The target is Haem-NO-binding, from Nannocystis.

Target sequence: MKGVVFTEFLEMVESRFSGEMVEELLGSCDLASGGAYTSIGTYDHRELVALVGALSERTGAPAGALVHEFGRHLLRRFAVGFPDFFTAARDTFGFLNRVEGYVHTEVRKLYEDAELPTFVCSPVVDGRMDMVYRSSRGFADLAHGLMEATAEHYGEAIAVEVEDLSGGARTHVRFRLRKLQPAE

Starting minibinder sequence: MEYFEEAYEEFKRRYGGEDPEFAERFLKFIEETKREYEEIEARVEREAGEEDSPEEKKKRFRIEVRKWDREVFEHMPELYREYLRSKERRARR

In silico complex, binder last:
């Protein structure tokens, strides 16, 4: 897992809670890295799972809700740092389709693990698109947060319906996205 | 540290043959970044009192690394934009 994921998680924690909370998390977890993350480094994903768990315990917020908020945070930060990726697409659905193609290409080049998440997008019909998420790691809440922040970026009102096809494990999830008509 | 070596080898594998000029600049950036990281570690050790615990040194080190990382990597989007421009130039040949 790229170090930028860890540094951005800590940025979210500092912004939403405090710098003191960041240090409490880092001091309470047994991290092989010691918590001295660099953006360009590579670290074990289990360190992020530990940090999310520790934050959940200290705040009382469900881990899934924290991961969802992290997804929103990452998209907003990515839009500030890399605006050209967003201007290449015309709208939310266009962007999400490009991310699926791009993510498959780049992740396969960087990671040889067979357990990569997959996103399957349906054709866009009548302002509707489905995205089917599969992963053994259950990060569907991150994807949900990313989708919501993407819609906000393009100024679009999009309803997202979530159906867990894995009986609550969040390893097989259907997102049903629908562009909303302006209210009168 | 091994985290920098992995980044170096990954970049070399992926981009080293496509744009040698950009690859050289990025690898130099990685090497300089590694040197700066090691200097932070050395500085924390020099400034530690005899009574500072190992945990207190680790805490100070990660705080200093986080401050440094924010400053050094705020230009990462610019490096990526340079990569994209280089890729476009090659595609036009």
């Amino acid at each position: 897992m790229k170090g930028v994921v860890f540094t951005e998680f800590l940025e979210m924690v500092e912004s939403r809670f405090s710098g003191e909370m960041v240090e409490e998390l880092l001091g309470s977890c047994d991290l092989a890295s010691g918590g001295a993350y660099t953006s360009i480094g590579t670290y074990d994903h289990r360190e992020l799972v530990a940090l999310v768990g520790a934050l959940s315990e200290r705040t009382g917020a469900p881990a899934g809700a924290l991961v969802h908020e992290f997804g929103r945070h990452l998209l907003r930060r990515f839009a500030v740092g890399f605006p050209d990726f967003f201007t290449a697409a015309r709208d939310t659905f266009g962007f999400l389709n490009r991310v699926e193609g791009y993510v498959h290409t780049e992740v396969r080049k960087l990671y040889e693990d067979a357990e990569l998440p997959t996103f399957v997008c349906s054709p866009v019909v009548d302002g509707r698109m489905d995205m089917v998420y599969r992963s053994s790691r259950g990060f569907a809440d991150l994807a949900h947060g990313l989708m919501e922040a993407t819609a906000e970026h393009y100024g679009e009102a999009i309803a997202v319906e979530v159906e867990d096809l894995s009986g609550g494990a969040r390893t097989h999830v259907r997102f049903r996205l629908r562009k909303l008509q302006p209210a009168e | 540290m091994e985290y920098f070596e992995e980044a170096y080898e990954e970049f070399k594998r992926r981009y080293g043959g496509e744009d040698p000029e950009f690859a050289e600049r990025f690898l130099k950036f990685i090497e300089e970044t590694k040197r700066e990281y090691e200097e932070i570690e050395a500085r924390v050790e020099r400034e530690a009192g005899e009574e500072d615990s190992p945990e207190e040194k680790k805490k100070r080190f990660r705080i200093e690394v986080r401050k440094w990382d924010r400053e050094v990597f705020e230009h990462m989007p610019e490096l990526y934009r340079e990569y994209l421009r280089s890729k476009e130039r090659r595609a036009r040949r």

All structures and binding effects described here are computed predictions, not measurements.

The first mutant changes binder Glu10 to Ala, Ile63 to Val, Arg66 to Ile and Tyr80 to Arg. Originally, Glu10 pairs with target Lys2, Ile63 touches target Glu23, Arg66 holds target Leu10, Glu11 and Glu14, and Tyr80 lies against target Phe82 and Phe85. Predicted affinity is flagged as down, so the starting design stays. The binder shifts, and its Arg80 forms salt bridges with target Asp84 and Glu106, but these probably do not repay the charge pairs lost at binder positions 10 and 66.

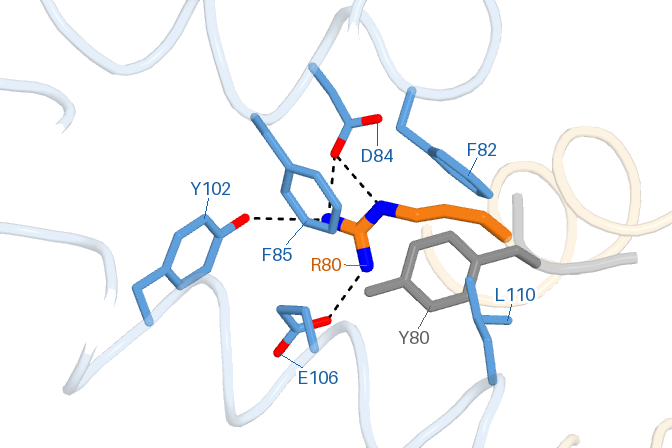
Tyr80 (gray) to Arg (orange), with target residues including Phe82, Asp84 and Glu106 in blue. Here and below, any dashes link polar atoms that lie close in one sampled model; some don't hold up in repeat predictions, and the text doesn't count them.

Binder Phe73, which rests on target Ser39 from helix 3, changes to Trp. With this substitution, affinity is predicted to increase, and Trp73 is carried forward. The larger ring keeps target Ser39 and also reaches Val4 and Phe82, which suggests that it covers a nonpolar patch Phe leaves open.

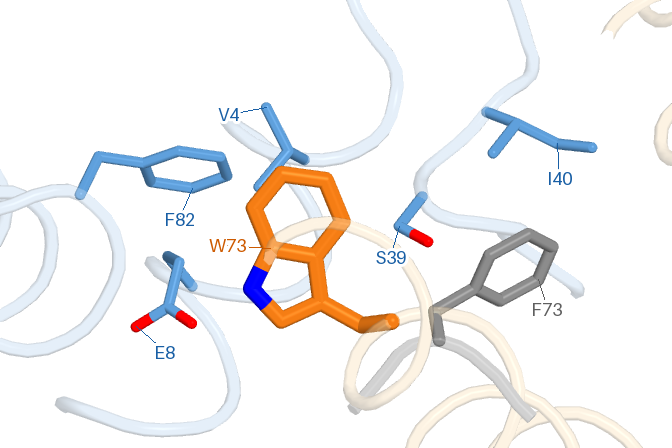
Phe73 to Trp, with target Val4, Ser39 and Phe82.

Binder Lys87 to Arg alters a helix 3 residue with no lasting target contact. Modelled engagement of the target persists about unchanged, and Lys stays. Arg finds no steady partner either and carries the same charge.

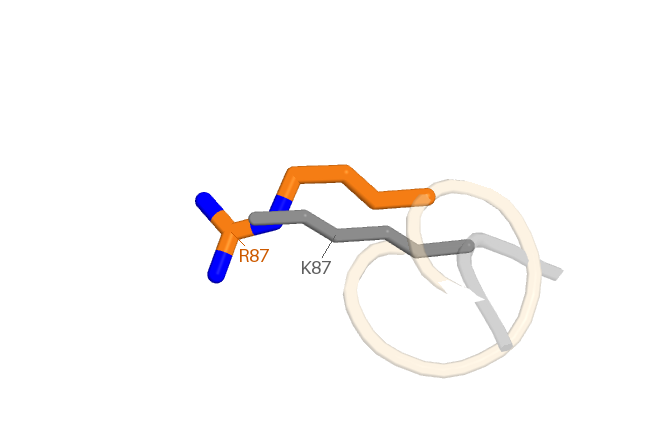
Lys87 to Arg, with no target residue near enough to draw.

The next mutant combines binder Arg13 to Leu, Thr33 to Tyr, Asp69 to Glu and Arg70 to Glu. Arg13 grazes target Leu110, Thr33 touches target Ile40, Asp69 hydrogen-bonds to target Thr38 and Ser39, and Arg70 pairs with target Glu11 and Glu14. In predicted binding, the mutant is inferior to the best design so far and is dropped. Glu69 keeps its bonds to target Ser39 but not to Thr38, while Glu70 faces the target glutamates with a like charge. That repulsion is a plausible cause, though it is not tested alone.

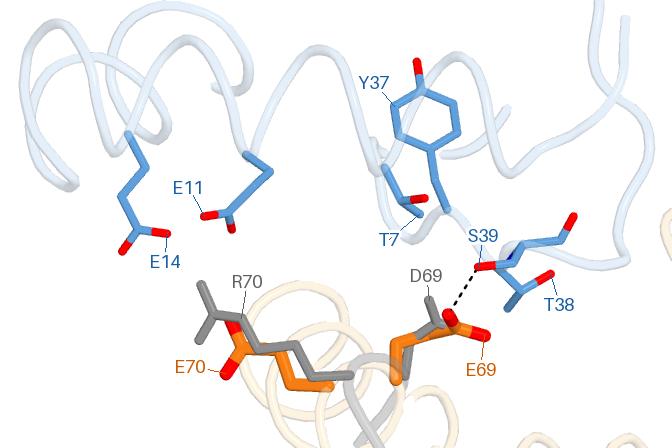
Asp69 to Glu and Arg70 to Glu, with target Glu11, Glu14, Thr38 and Ser39.

Binder Phe4 to Leu, Tyr37 to Asp, Arg70 to Lys and Tyr80 to Lys come together. Phe4 and Tyr37 between them contact the target loop at Ala36, Thr38 and Ile40, Arg70 bridges target Glu11 and Glu14, and Tyr80 meets target Phe82 and Phe85. The set is expected to weaken the complex greatly and is not kept. The binder cannot be placed reliably, so its new contacts are unknown. Losing three aromatic side chains at once may remove too much packing.

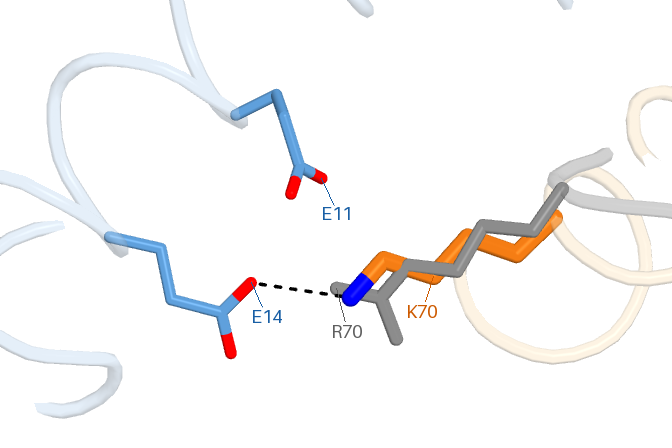
Arg70 to Lys, with target Glu11 and Glu14.

Binder Phe29, which touches target Ile40, changes to Trp, and binder Asp69, bonded to target Thr38 and Ser39, changes to Arg. Computed affinity is flagged as sharply down, and both are discarded. Trp29 still touches target Ile40, but Arg69 leaves the loop for target Thr7 and Glu11, and binder Arg66 loses its own bridge to that glutamate. Giving up the loop hydrogen bonds is the likeliest cost.

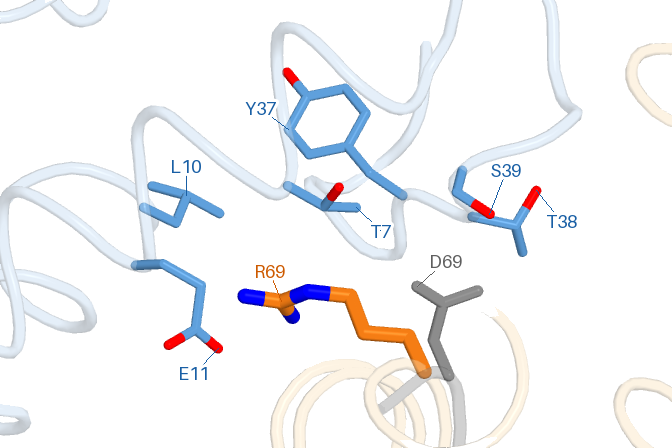
Asp69 to Arg, with target Thr7, Glu11, Thr38 and Ser39.

Binder Tyr37 to Phe is paired with Asp69 to Ser. The tyrosine bonds to the backbone of target Ala36 and leans on Thr38, beside the aspartate's hold on the same loop. With this pair, affinity is expected to decrease steeply, so neither is kept. Phe37 preserves the packing but lacks the bonding hydroxyl, and the shorter Ser69 retains only a bond to the backbone of target Ser39. The loop appears to need polar partners as well as cover.

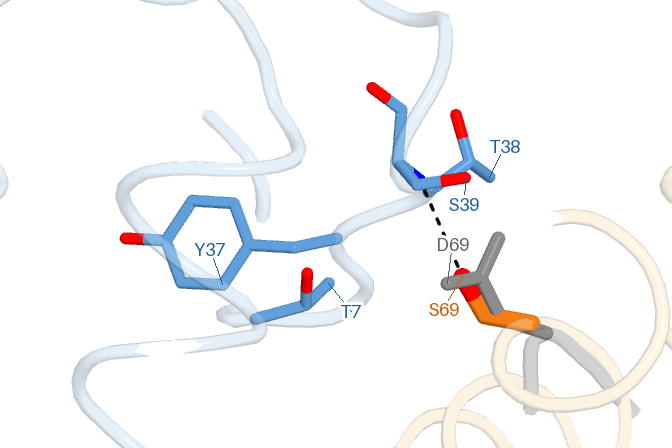
Asp69 to Ser, with target Thr38 and Ser39.

Another mutant takes binder Tyr3 to Gln and Arg66 to Leu. Tyr3 bonds to the target backbone at Ala32 and Thr42 and lies against Ser33 and Tyr43, while Arg66 holds target Leu10, Glu11 and Glu14. Predicted engagement wanes, and the mutant is set aside. Gln3 bonds to target Thr38 and Tyr43, and binder Phe4 loses contact with that threonine. Leu66 touches target Leu10 and Tyr37 but cannot form salt bridges. Either disturbance could be responsible.

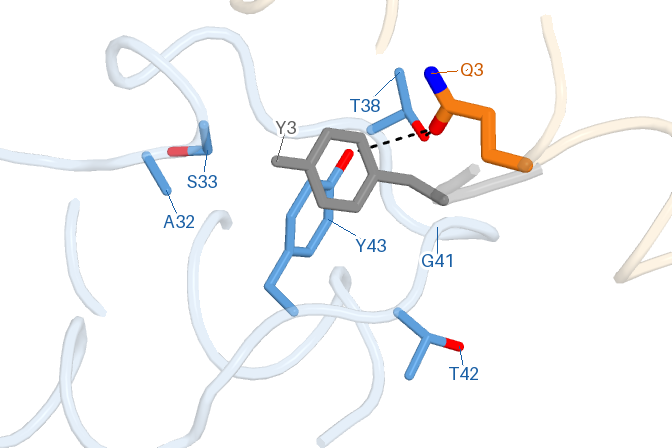
Tyr3 to Gln, with target Ala32, Thr38, Thr42 and Tyr43.

Binder Glu18 to Lys and Val72 to Leu affect marginal contacts: Glu18 brushes target Lys109, and Val72 brushes target Ser39 and Ile40. For binding, the pair is predicted to fall below the best design so far and is not retained. Lys18 has no steady partner, Leu72 only skims target Ser39, and binder Asp69 loses its bond to target Thr38. That loss, or repulsion from target Lys109, may explain the result.

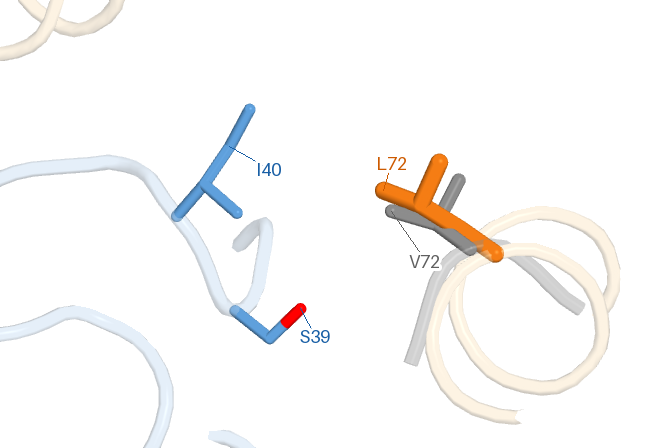
Val72 to Leu, with target Ser39 and Ile40.

Next come binder Arg13 to Trp, Arg62 to Tyr, Arg66 to Phe and Trp73 to Ile. Arg13 grazes target Leu110, Arg62 pairs with target Glu23, Arg66 pairs with target Glu11 and Glu14, and Trp73 covers target Val4, Ser39 and Phe82. These substitutions are expected to weaken the complex severely, and none is kept. No dependable bound arrangement emerges, perhaps because helix 3 gives up both charge pairing and its large ring at position 73.

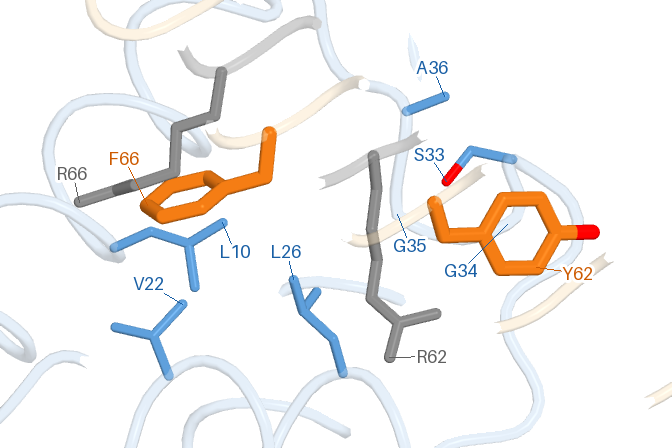
Arg62 to Tyr and Arg66 to Phe, with target Leu10, Val22, Leu26 and Ala36.

Binder Tyr3 to Arg, Phe29 to Leu, Arg66 to Glu and Met76 to Trp are made together. Tyr3 sits against target Ser33 and Tyr43, Phe29 touches target Ile40, Arg66 bridges target Glu11 and Glu14, and Met76 skims target Ile40 and Phe82. Predicted affinity is flagged as far down, and the mutant is dropped. The binder shifts, with Arg3 on target Tyr43, Trp76 on target Phe82 and Glu66 near target Glu14. Charge repulsion and looser packing around target Ile40 probably both contribute.

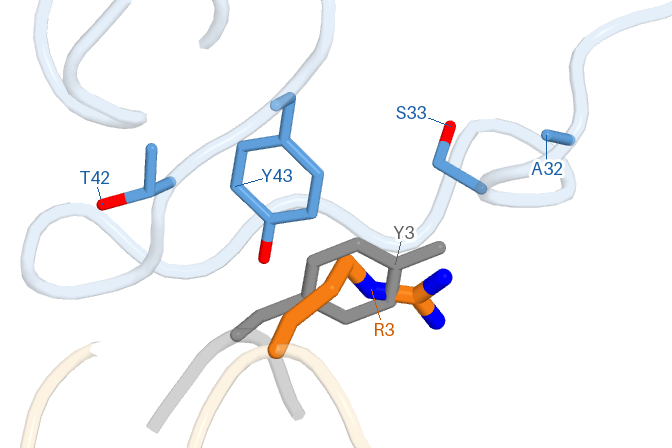
Tyr3 to Arg, with target Ala32, Ser33, Thr42 and Tyr43.

A further mutant has binder Tyr3 to Phe, Glu10 to Lys, Glu18 to Leu and Lys59 to Arg. Beforehand, Tyr3 bonds to the target backbone at Ala32 and Thr42, Glu10 pairs with target Lys2, Glu18 brushes target Lys109, and Lys59 touches target Glu23. With these changes, affinity is predicted to decrease, so they are left behind. Lys10 pairs with target Asp113, while Leu18 and Arg59 make little or no contact. Phe3 moves onto target Thr38 and Gly41, as Gln does, and may likewise crowd binder Phe4 off the threonine.

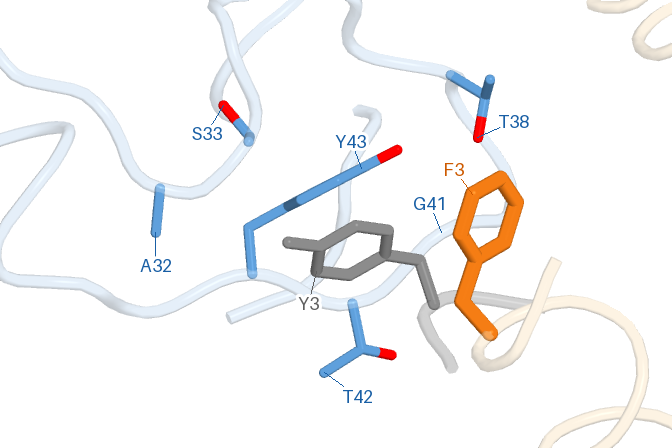
Tyr3 to Phe, with target Ala32, Thr38, Gly41 and Tyr43.

Binder Glu10, the partner of target Lys2, changes to Phe, and binder Pro77, which rests on target Gly81 and Phe82, changes to Gln. Modelled engagement intensifies, and both join Trp73 in the best design so far. Phe10 lies against target Lys2, Leu110 and Tyr111. Binder Gln77 and Arg81 touch target Phe82, which Trp73 now leaves, and Arg81 regains a bond to the backbone of target Gly81. Nonpolar packing at position 10 may be worth more than the salt bridge, though the two substitutions are not separated.

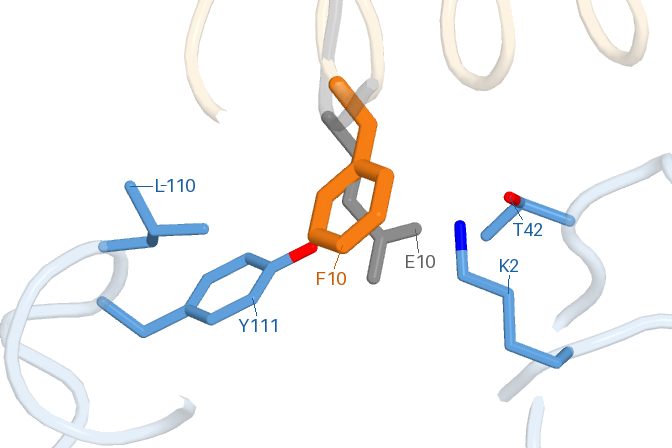
Glu10 to Phe, with target Lys2, Leu110 and Tyr111.

Binder Tyr3 to Pro, Glu6 to Arg, Phe11 to Tyr and Met76 to Phe follow. Tyr3 contacts target Ala32, Ser33 and Tyr43, Glu6 touches target Thr42, Phe11 has no steady partner, and Met76 touches target Ile40. The set is expected to strengthen the complex, and all four are carried forward. Pro3 rests on target Tyr43 and makes a backbone-to-backbone bond with Thr42. Arg6 and Phe76 keep their predecessors' partners, Tyr11 bonds to target Lys2, and binder Ala7 meets target Gly41. Helix 1 may sit more snugly, but no single substitution can take the credit.

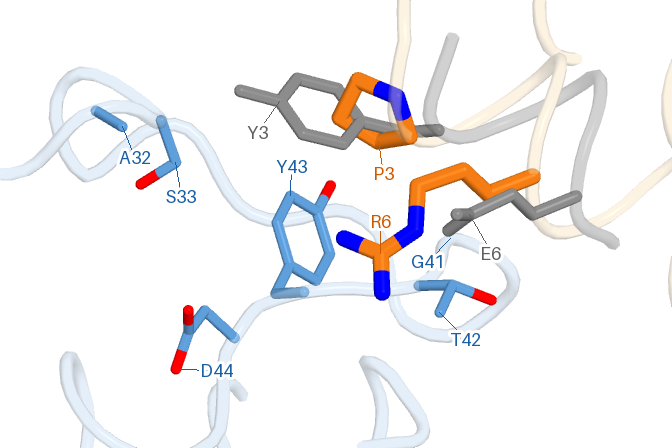
Tyr3 to Pro and Glu6 to Arg, with target Gly41, Thr42, Tyr43 and Asp44.

The next mutant carries binder Glu18 to Lys, Tyr37 to Gly, Arg70 to Gly and Tyr80 to Lys. Glu18 now pairs with target Lys109, Tyr37 bonds to target Ala36, Arg70 bridges target Glu11 and Glu14, and Tyr80 touches target Phe82. In predicted binding, it is inferior to the best design so far and is dropped. Lys80 moves to target Leu110 and the other three lose steady contact, which probably accounts for the decline. The glycines may also loosen their helices.

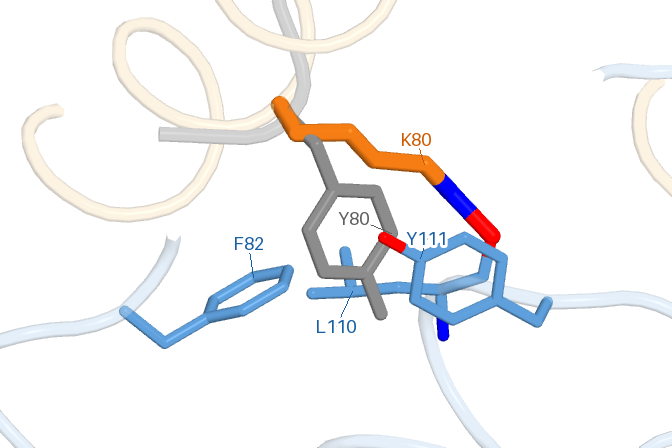
Tyr80 to Lys, with target Phe82, Leu110 and Tyr111.

Binder Val65, on helix 3 against target Ala36, changes to Asn. Predicted affinity is flagged as roughly flat, and Val stays. Asn65 bonds to the backbone of target Tyr37, apparently an even trade for the lost packing.

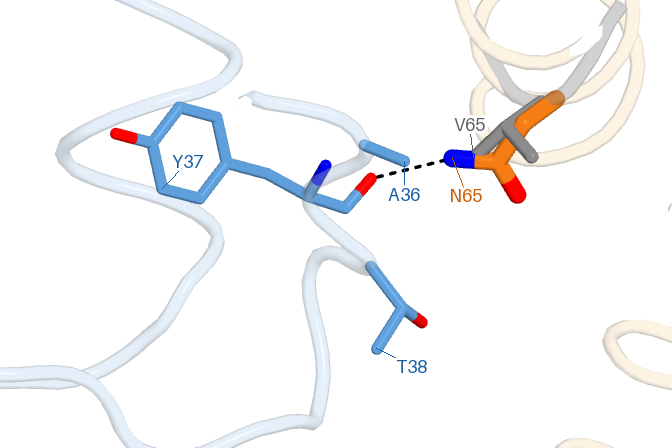
Val65 to Asn, with target Ala36, Tyr37 and Thr38.

The best design overall carries Tyr3 to Pro, Glu6 to Arg, Glu10 to Phe, Phe11 to Tyr, Phe73 to Trp, Met76 to Phe and Pro77 to Gln. It is predicted to bind far better than the start, with a confidently modelled interface.

Final sequence: MEPFERAYEFYKRRYGGEDPEFAERFLKFIEETKREYEEIEARVEREAGEEDSPEEKKKRFRIEVRKWDREVWEHFQELYREYLRSKERRARR

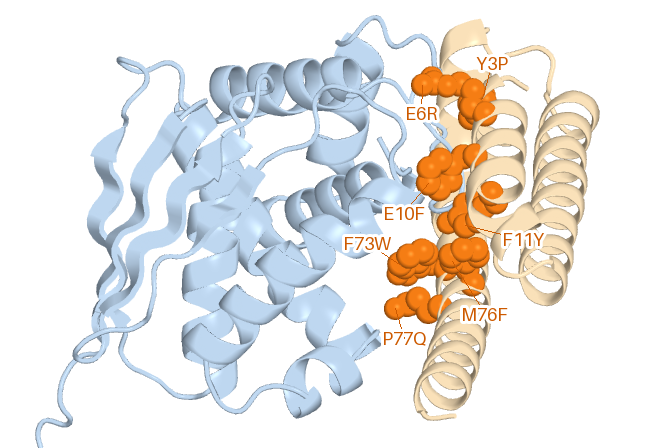
The final complex, with the target pale blue, the binder pale orange and side chains that differ from the start as orange spheres.

The predictions favor a binder that gives the target loop from Ala36 to Tyr43 both hydrogen bonds and nonpolar cover. Binder Asp69 and Tyr37 supply bonds, while binder Phe4 and Phe76 lie against target Ile40. A large aromatic at binder position 73, reaching target Val4 and Ser39, is the only gain traced to one substitution. The other preferences are inferred from combined changes.

On the binder's helix 1, the favored design has Pro3 against target Tyr43, Phe10 against target Leu110 and Tyr11 bonded to target Lys2. On helix 3, it keeps Arg62 opposite target Glu23, Arg70 opposite target Glu11 and Glu14, and aromatic Tyr80 on target Phe82. Every mutant replacing binder Arg66 fares worse, although in the final model it rests on target Val22 without its earlier salt bridges.

The predictions disfavor acidic residues at binder positions 66 and 70, longer or shorter replacements for Asp69, positive charges at 18 and 80, and loss of the tyrosine at 37. They also argue against side chains at binder position 3 that move onto target Thr38.